The target was a type II toxin-antitoxin system HicA family toxin from a Verrucomicrobiota bacterium.

Target sequence: MRTLPEISGNALVTCLCRHWDYHLIKQIGHHVRLETVNPRFQRLTIPVREKVTVELLMLILKSVAAHKRVEINQLLETL

Starting minibinder sequence: METVEERFERLTRRAIRKIEQAIAVVEANGGKVDEDVDARLERMFDEVEKVMAELVRLARRNRRLRRRVRRAARYFDQLLDFLWDEVPDD

All structures and binding outcomes here were computational predictions, not assay results.

The first mutant changed binder arginine 57 to glutamine and aspartate 89 to tyrosine. Its predicted grip loosened relative to the starting design, which remained the reference. On helix 2, Gln57 made a hydrogen bond to target Glu55 in place of a salt bridge. In the tail, Tyr89 gave up the salt bridge to target Lys26 and only grazed Ile25. Either lost charge pair could have been responsible.

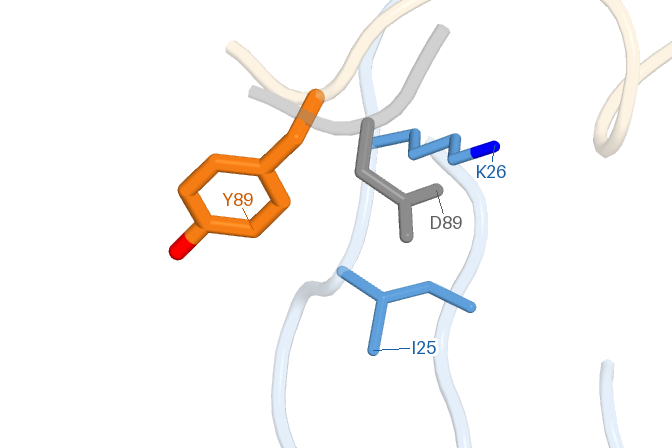
Aspartate 89 to tyrosine near target Ile25 and Lys26, with the old side chain gray, the new one orange and target residues blue. These views use one predicted model apiece and draw its polar contacts as dashes; a bond that most other predictions lack is treated as absent in the text.

With alanine 73 to phenylalanine, on helix 3, the binder was predicted to bind about as well. The ring reached target Leu59, where alanine had made no lasting contact, but this brought no evident benefit and was not kept.

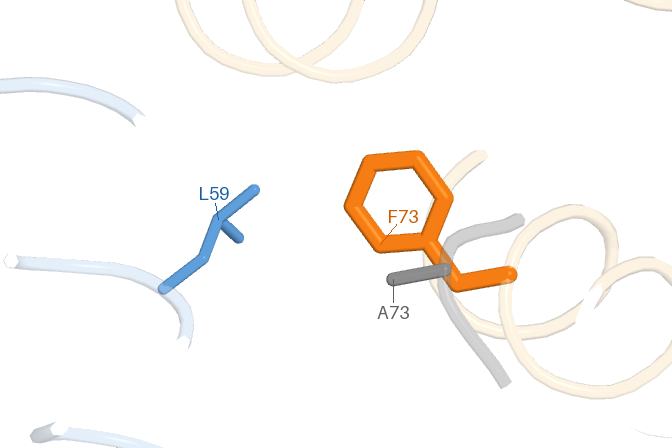
Alanine 73 to phenylalanine beside target Leu59.

Tryptophan 84 to alanine seemed to diminish predicted affinity sharply, and no reliable complex emerged. From helix 3, the indole had lain against target Lys26, Gln27, Ile28, His31, Val32, Arg33 and Thr45, hydrogen bonding to the threonine. A methyl group could hardly cover that surface.

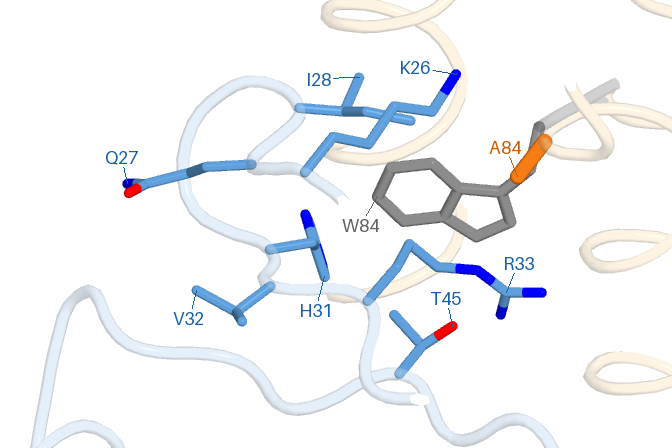
Tryptophan 84 to alanine amid target Lys26, Ile28, His31, Arg33 and Thr45.

Alanine 53 to histidine, with proline 88 to tyrosine, performed far worse than the reference in prediction. Ala53 had rested on target Glu55, while Pro88 in the tail only brushed Lys26. Histidine may have crowded the interface, but the mutant's placement was too uncertain to tell.

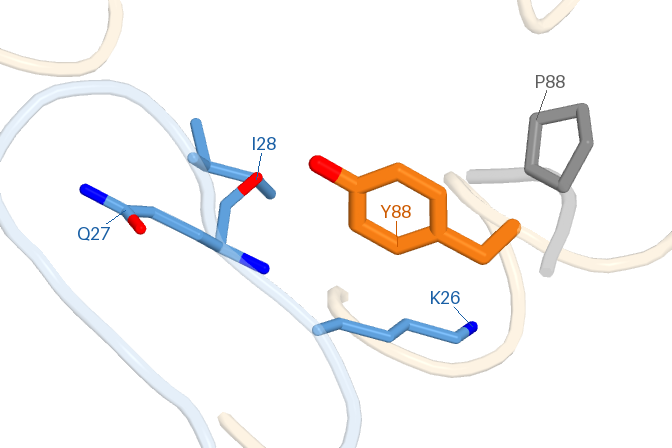
Proline 88 to tyrosine, overlaid on the reference pose, near target Lys26, Gln27 and Ile28.

For glutamate 42 to tyrosine with aspartate 85 to glutamine, the computed binding outlook was strongly negative, with no dependable pose. Glu42 on helix 2 had hydrogen bonded to target His30 and His31 and paired with Arg49, while Asp85 on helix 3 had paired with target Arg33. Both substitutions removed an acid facing a basic surface.

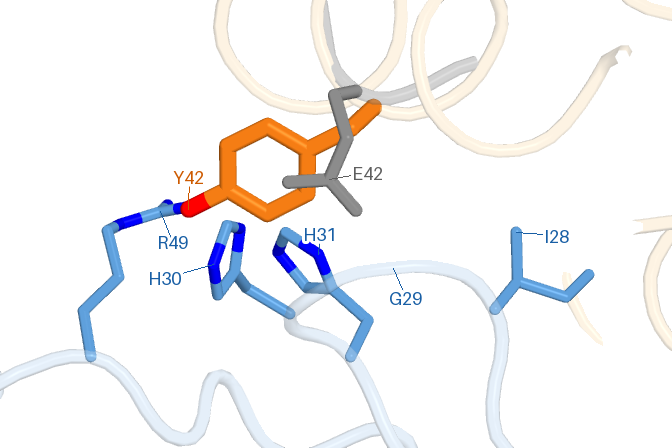
Glutamate 42 to tyrosine, overlaid on the reference pose, near target Gly29, His30, His31 and Arg49.

Phenylalanine 45 to arginine with arginine 57 to asparagine loosened the modelled grip greatly, leaving the binding mode unresolved. Phe45 on helix 2 had packed against target His31 and Thr45, probably a poor place to bury a charge. Asparagine also could not replace the salt bridge to target Glu55.

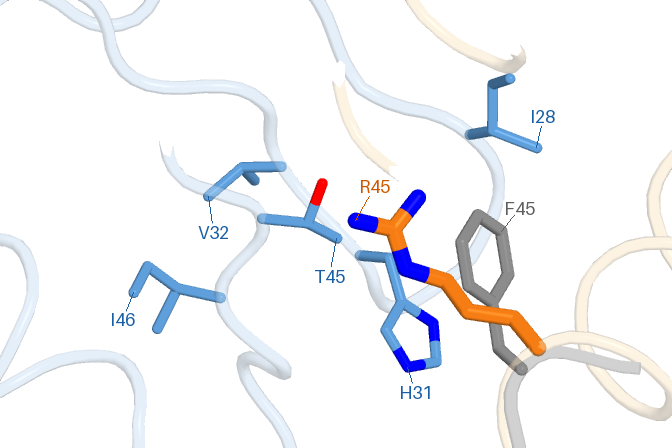
Phenylalanine 45 to arginine, overlaid on the reference pose, near target Ile28, His31 and Thr45.

The mutant carrying aspartate 46 to glutamate and glutamate 49 to glutamine, both on helix 2, was predicted to bind worse. Glu46 preserved its salt bridge to target Arg49. Gln49 still hydrogen bonded to target His31 and touched Pro47 and Leu56, but lost its own pairing with that arginine, making the missing charge a plausible cause.

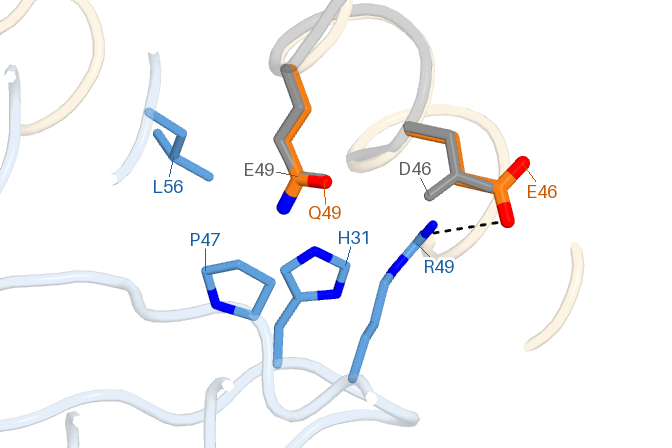
Aspartate 46 to glutamate and glutamate 49 to glutamine near target His31, Pro47, Arg49 and Leu56.

Alanine 53 to valine seemed to enhance predicted affinity, and this mutant became the reference. Both side chains packed against target Glu55 from helix 2. Valine may have filled the space more snugly, though no new contact accounted for the gain.

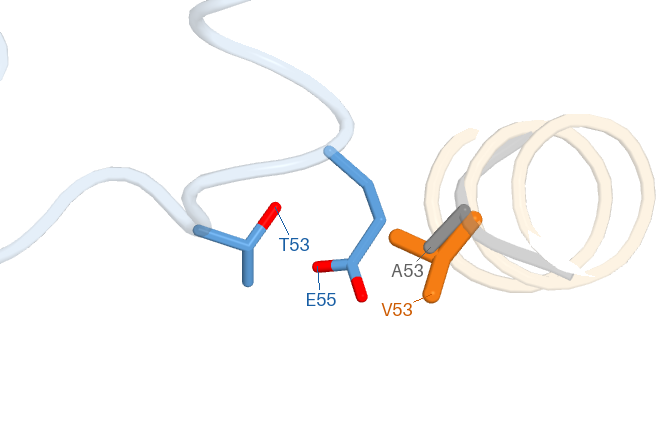
Alanine 53 to valine beside target Thr53 and Glu55.

Phenylalanine 45 to tyrosine with aspartate 81 to glycine was computed to perform far worse than the new reference. Tyr45 kept target His31 and Thr45 but lost Ile28, as did binder Leu41. Gly81 gave up a salt bridge to target Arg33 and may have destabilized helix 3, so the added hydroxyl could not be blamed on its own.

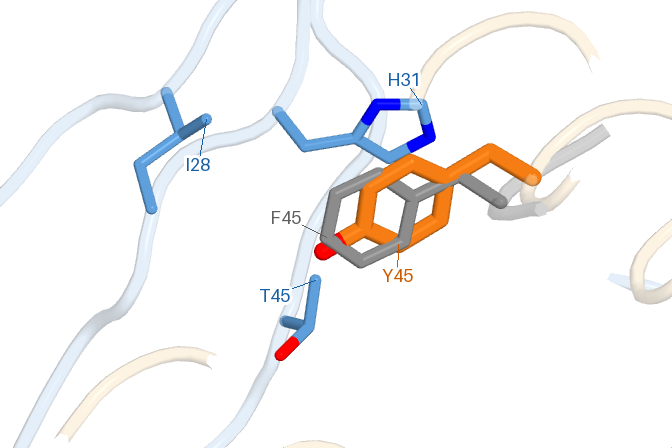
Phenylalanine 45 to tyrosine near target Ile28, His31 and Thr45.

Leucine 41 to isoleucine with phenylalanine 45 to valine had a strongly negative predicted outlook. Both helix 2 positions lost target Ile28, and Val45 also lost Thr45, retaining only His31. These beta-branched side chains apparently lacked the reach of the originals.

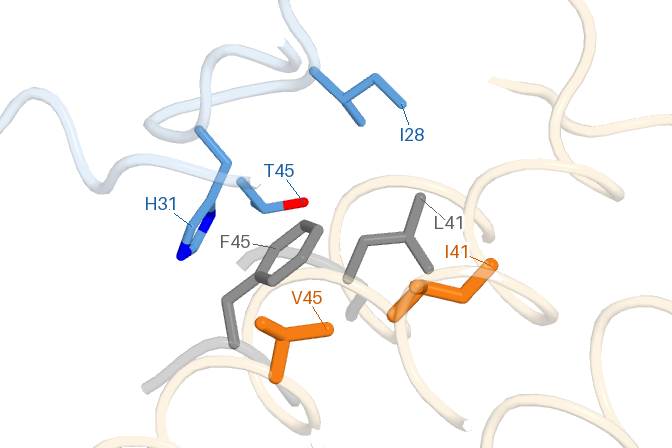
Leucine 41 to isoleucine and phenylalanine 45 to valine near target Ile28, His31 and Thr45.

Glutamate 49 to asparagine loosened the predicted grip. The short, neutral amide still touched target Leu56, but lost the His31 hydrogen bond, the Pro47 packing and the Arg49 salt bridge. Further along the helix, binder Met52 came away from target Leu56 and Leu59.

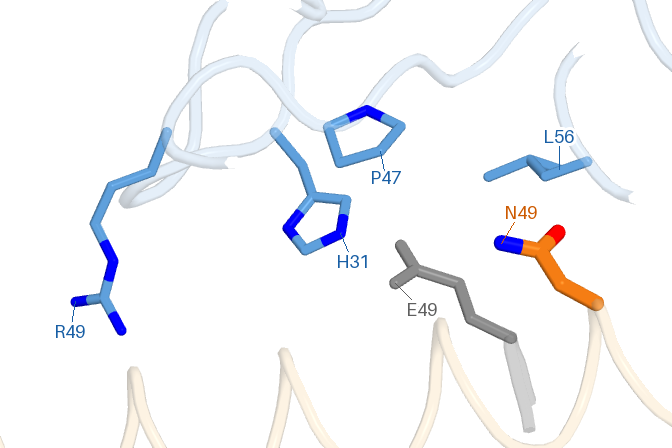
Glutamate 49 to asparagine near target His31, Pro47, Arg49 and Leu56.

The mutant with phenylalanine 45 to asparagine and arginine 60 to lysine was predicted to bind far worse and could not be placed with confidence. Lysine kept the charge with which Arg60 had engaged target Glu55. Replacing the ring against target Ile28, His31 and Thr45 with a small polar group therefore seemed the likelier cause.

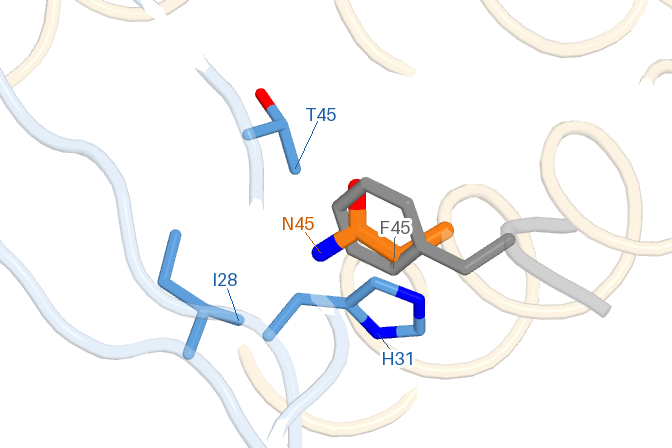
Phenylalanine 45 to asparagine near target Ile28, His31 and Thr45.

Glutamate 49 to aspartate with aspartate 77 to glutamine appeared to enhance computed affinity, and both entered the reference. Asp49 kept target His31 and Leu56, although it lost Pro47 and the Arg49 salt bridge. On helix 3, position 77 left target Arg33 to pack on Leu44 and hydrogen bond to the backbone and side chain of Thr45. Binder Leu80 also settled onto that threonine. This closer fit to the strand may have offset the lost charge pairs, but neither substitution was tested alone.

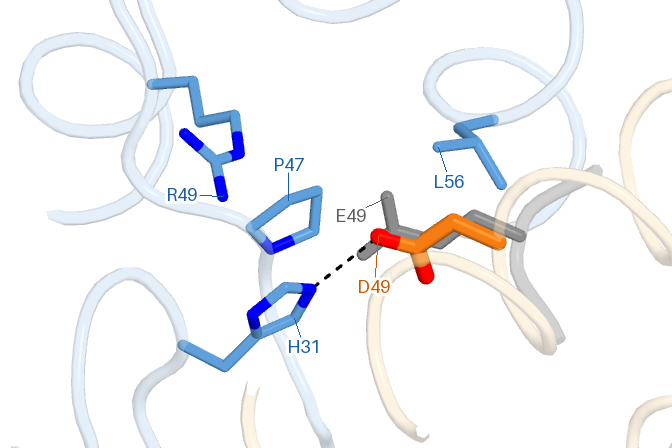
Glutamate 49 to aspartate near target His31, Pro47, Arg49 and Leu56.

Tryptophan 84 to phenylalanine performed far worse than that reference in the model. The smaller ring retained most of the packing but lost target Gln27 and, lacking the indole NH, the hydrogen bond to Thr45. Binder Leu41 and Phe45 also slipped off target Ile28. Aromatic character alone was apparently not enough.

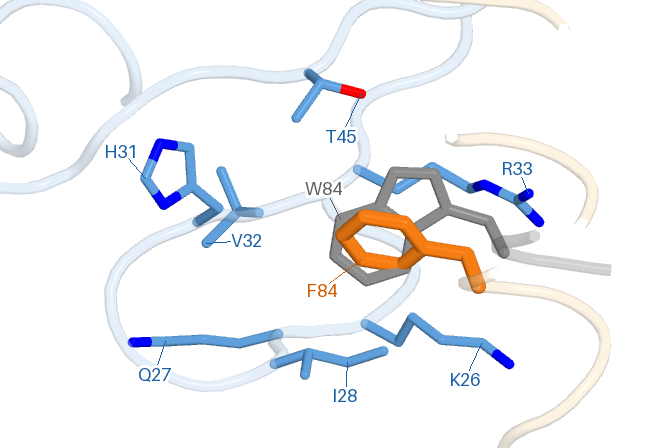
Tryptophan 84 to phenylalanine amid target Lys26, Gln27, Ile28, Arg33 and Thr45.

For leucine 41 to methionine with methionine 52 to alanine, the predicted outlook was strongly negative. Met41 still packed on target Ile28, whereas Ala52 scarcely reached Leu56 and Leu59, probably leaving a hydrophobic gap. Binder Gln77 also lost its hydrogen bond to the backbone of target Thr45.

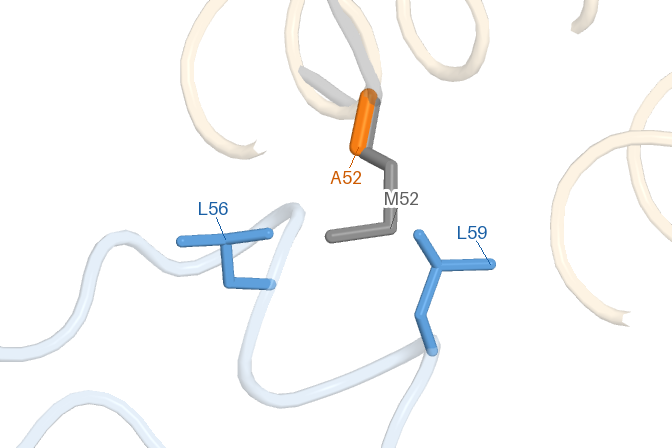
Methionine 52 to alanine beside target Leu56 and Leu59.

Leucine 41 to isoleucine with methionine 52 to tryptophan loosened the computed grip greatly. Ile41 held target Ile28 this time, but Trp52 kept only Leu59 of the target's leucine pair. Binder Gln77 lost its Leu44 packing and Thr45 hydrogen bonds, suggesting that the bulky ring disturbed the fit of helix 3.

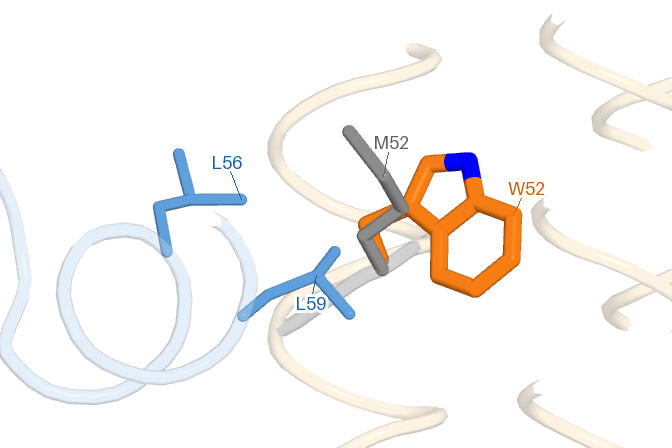
Methionine 52 to tryptophan beside target Leu56 and Leu59.

The mutant with glutamate 42 to aspartate and alanine 73 to phenylalanine was predicted to bind better and became the reference. Asp42 kept target His30 and Arg49, adding Gly29 packing and a His31 hydrogen bond. Phe73 extended alanine's contact with target Leu59 to Ile60 and Ser63, though some binder contacts with target Thr45 and His31 lapsed. Since Phe73 had been neutral in the starting design, the gain could have come from Asp42, the changed background or the combination.

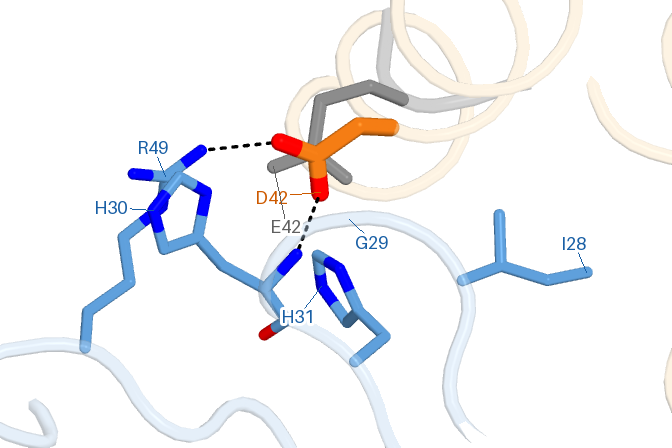
Glutamate 42 to aspartate near target Gly29, His30, His31 and Arg49.

Arginine 57 to phenylalanine with leucine 83 to arginine seemed to diminish predicted affinity sharply. Phe57 still lay against target Glu55 but could not form a salt bridge. On helix 3, Leu83 had only skimmed target Ile28, whereas Arg83 put a positive charge beside target Arg43. Both changes plausibly worsened the electrostatic match.

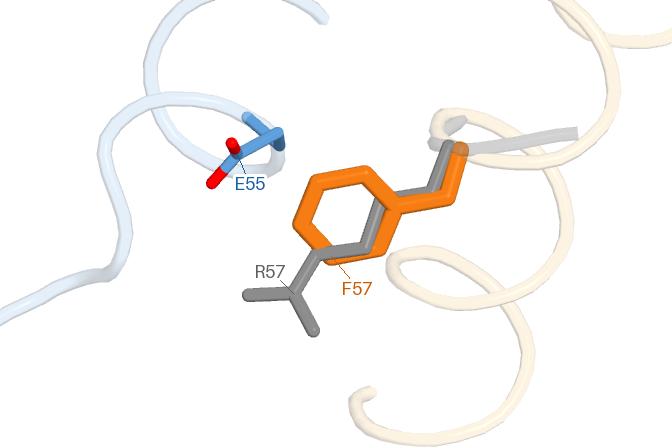
Arginine 57 to phenylalanine beside target Glu55.

The best design overall carried Asp42, Asp49, Val53, Phe73 and Gln77. It was predicted to bind far better than the start, with a confidently modelled interface.

Final sequence: METVEERFERLTRRAIRKIEQAIAVVEANGGKVDEDVDARLDRMFDEVDKVMVELVRLARRNRRLRRRVRRAFRYFQQLLDFLWDEVPDD

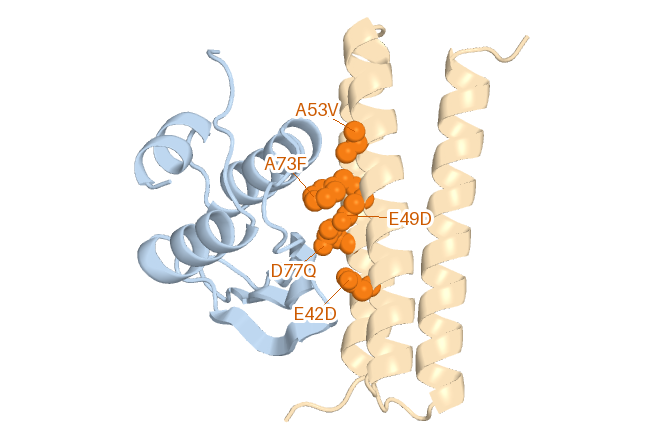
The final complex, with the target pale blue, the binder pale orange and side chains differing from the start as orange spheres.

The predictions favored a binder that covered the target's strands with Trp84 and Phe45, supported by Leu41 against target Ile28. Tryptophan at 84 had the clearest evidence, since its replacements were tested singly. Against the target helix, they favored flexible Met52 on Leu56 and Leu59 and compact Val53 on Glu55, and accommodated Phe73 over Leu59 and Ile60.

Around this core, the preferred designs placed acids at binder positions 42, 46 and 49 near target His31 and Arg49, and at 81 and 85 near target Arg33 and Arg43. Binder Arg57 and Arg60 faced target Glu55, and Gln77 bonded to the backbone of target Thr45. The predictions disfavored replacing Trp84 or Phe45, neutral amides at 49, very small or bulky residues at 52, losing the charge at 57 and adding positive charge near target Arg43, although most of these were tested only alongside another substitution.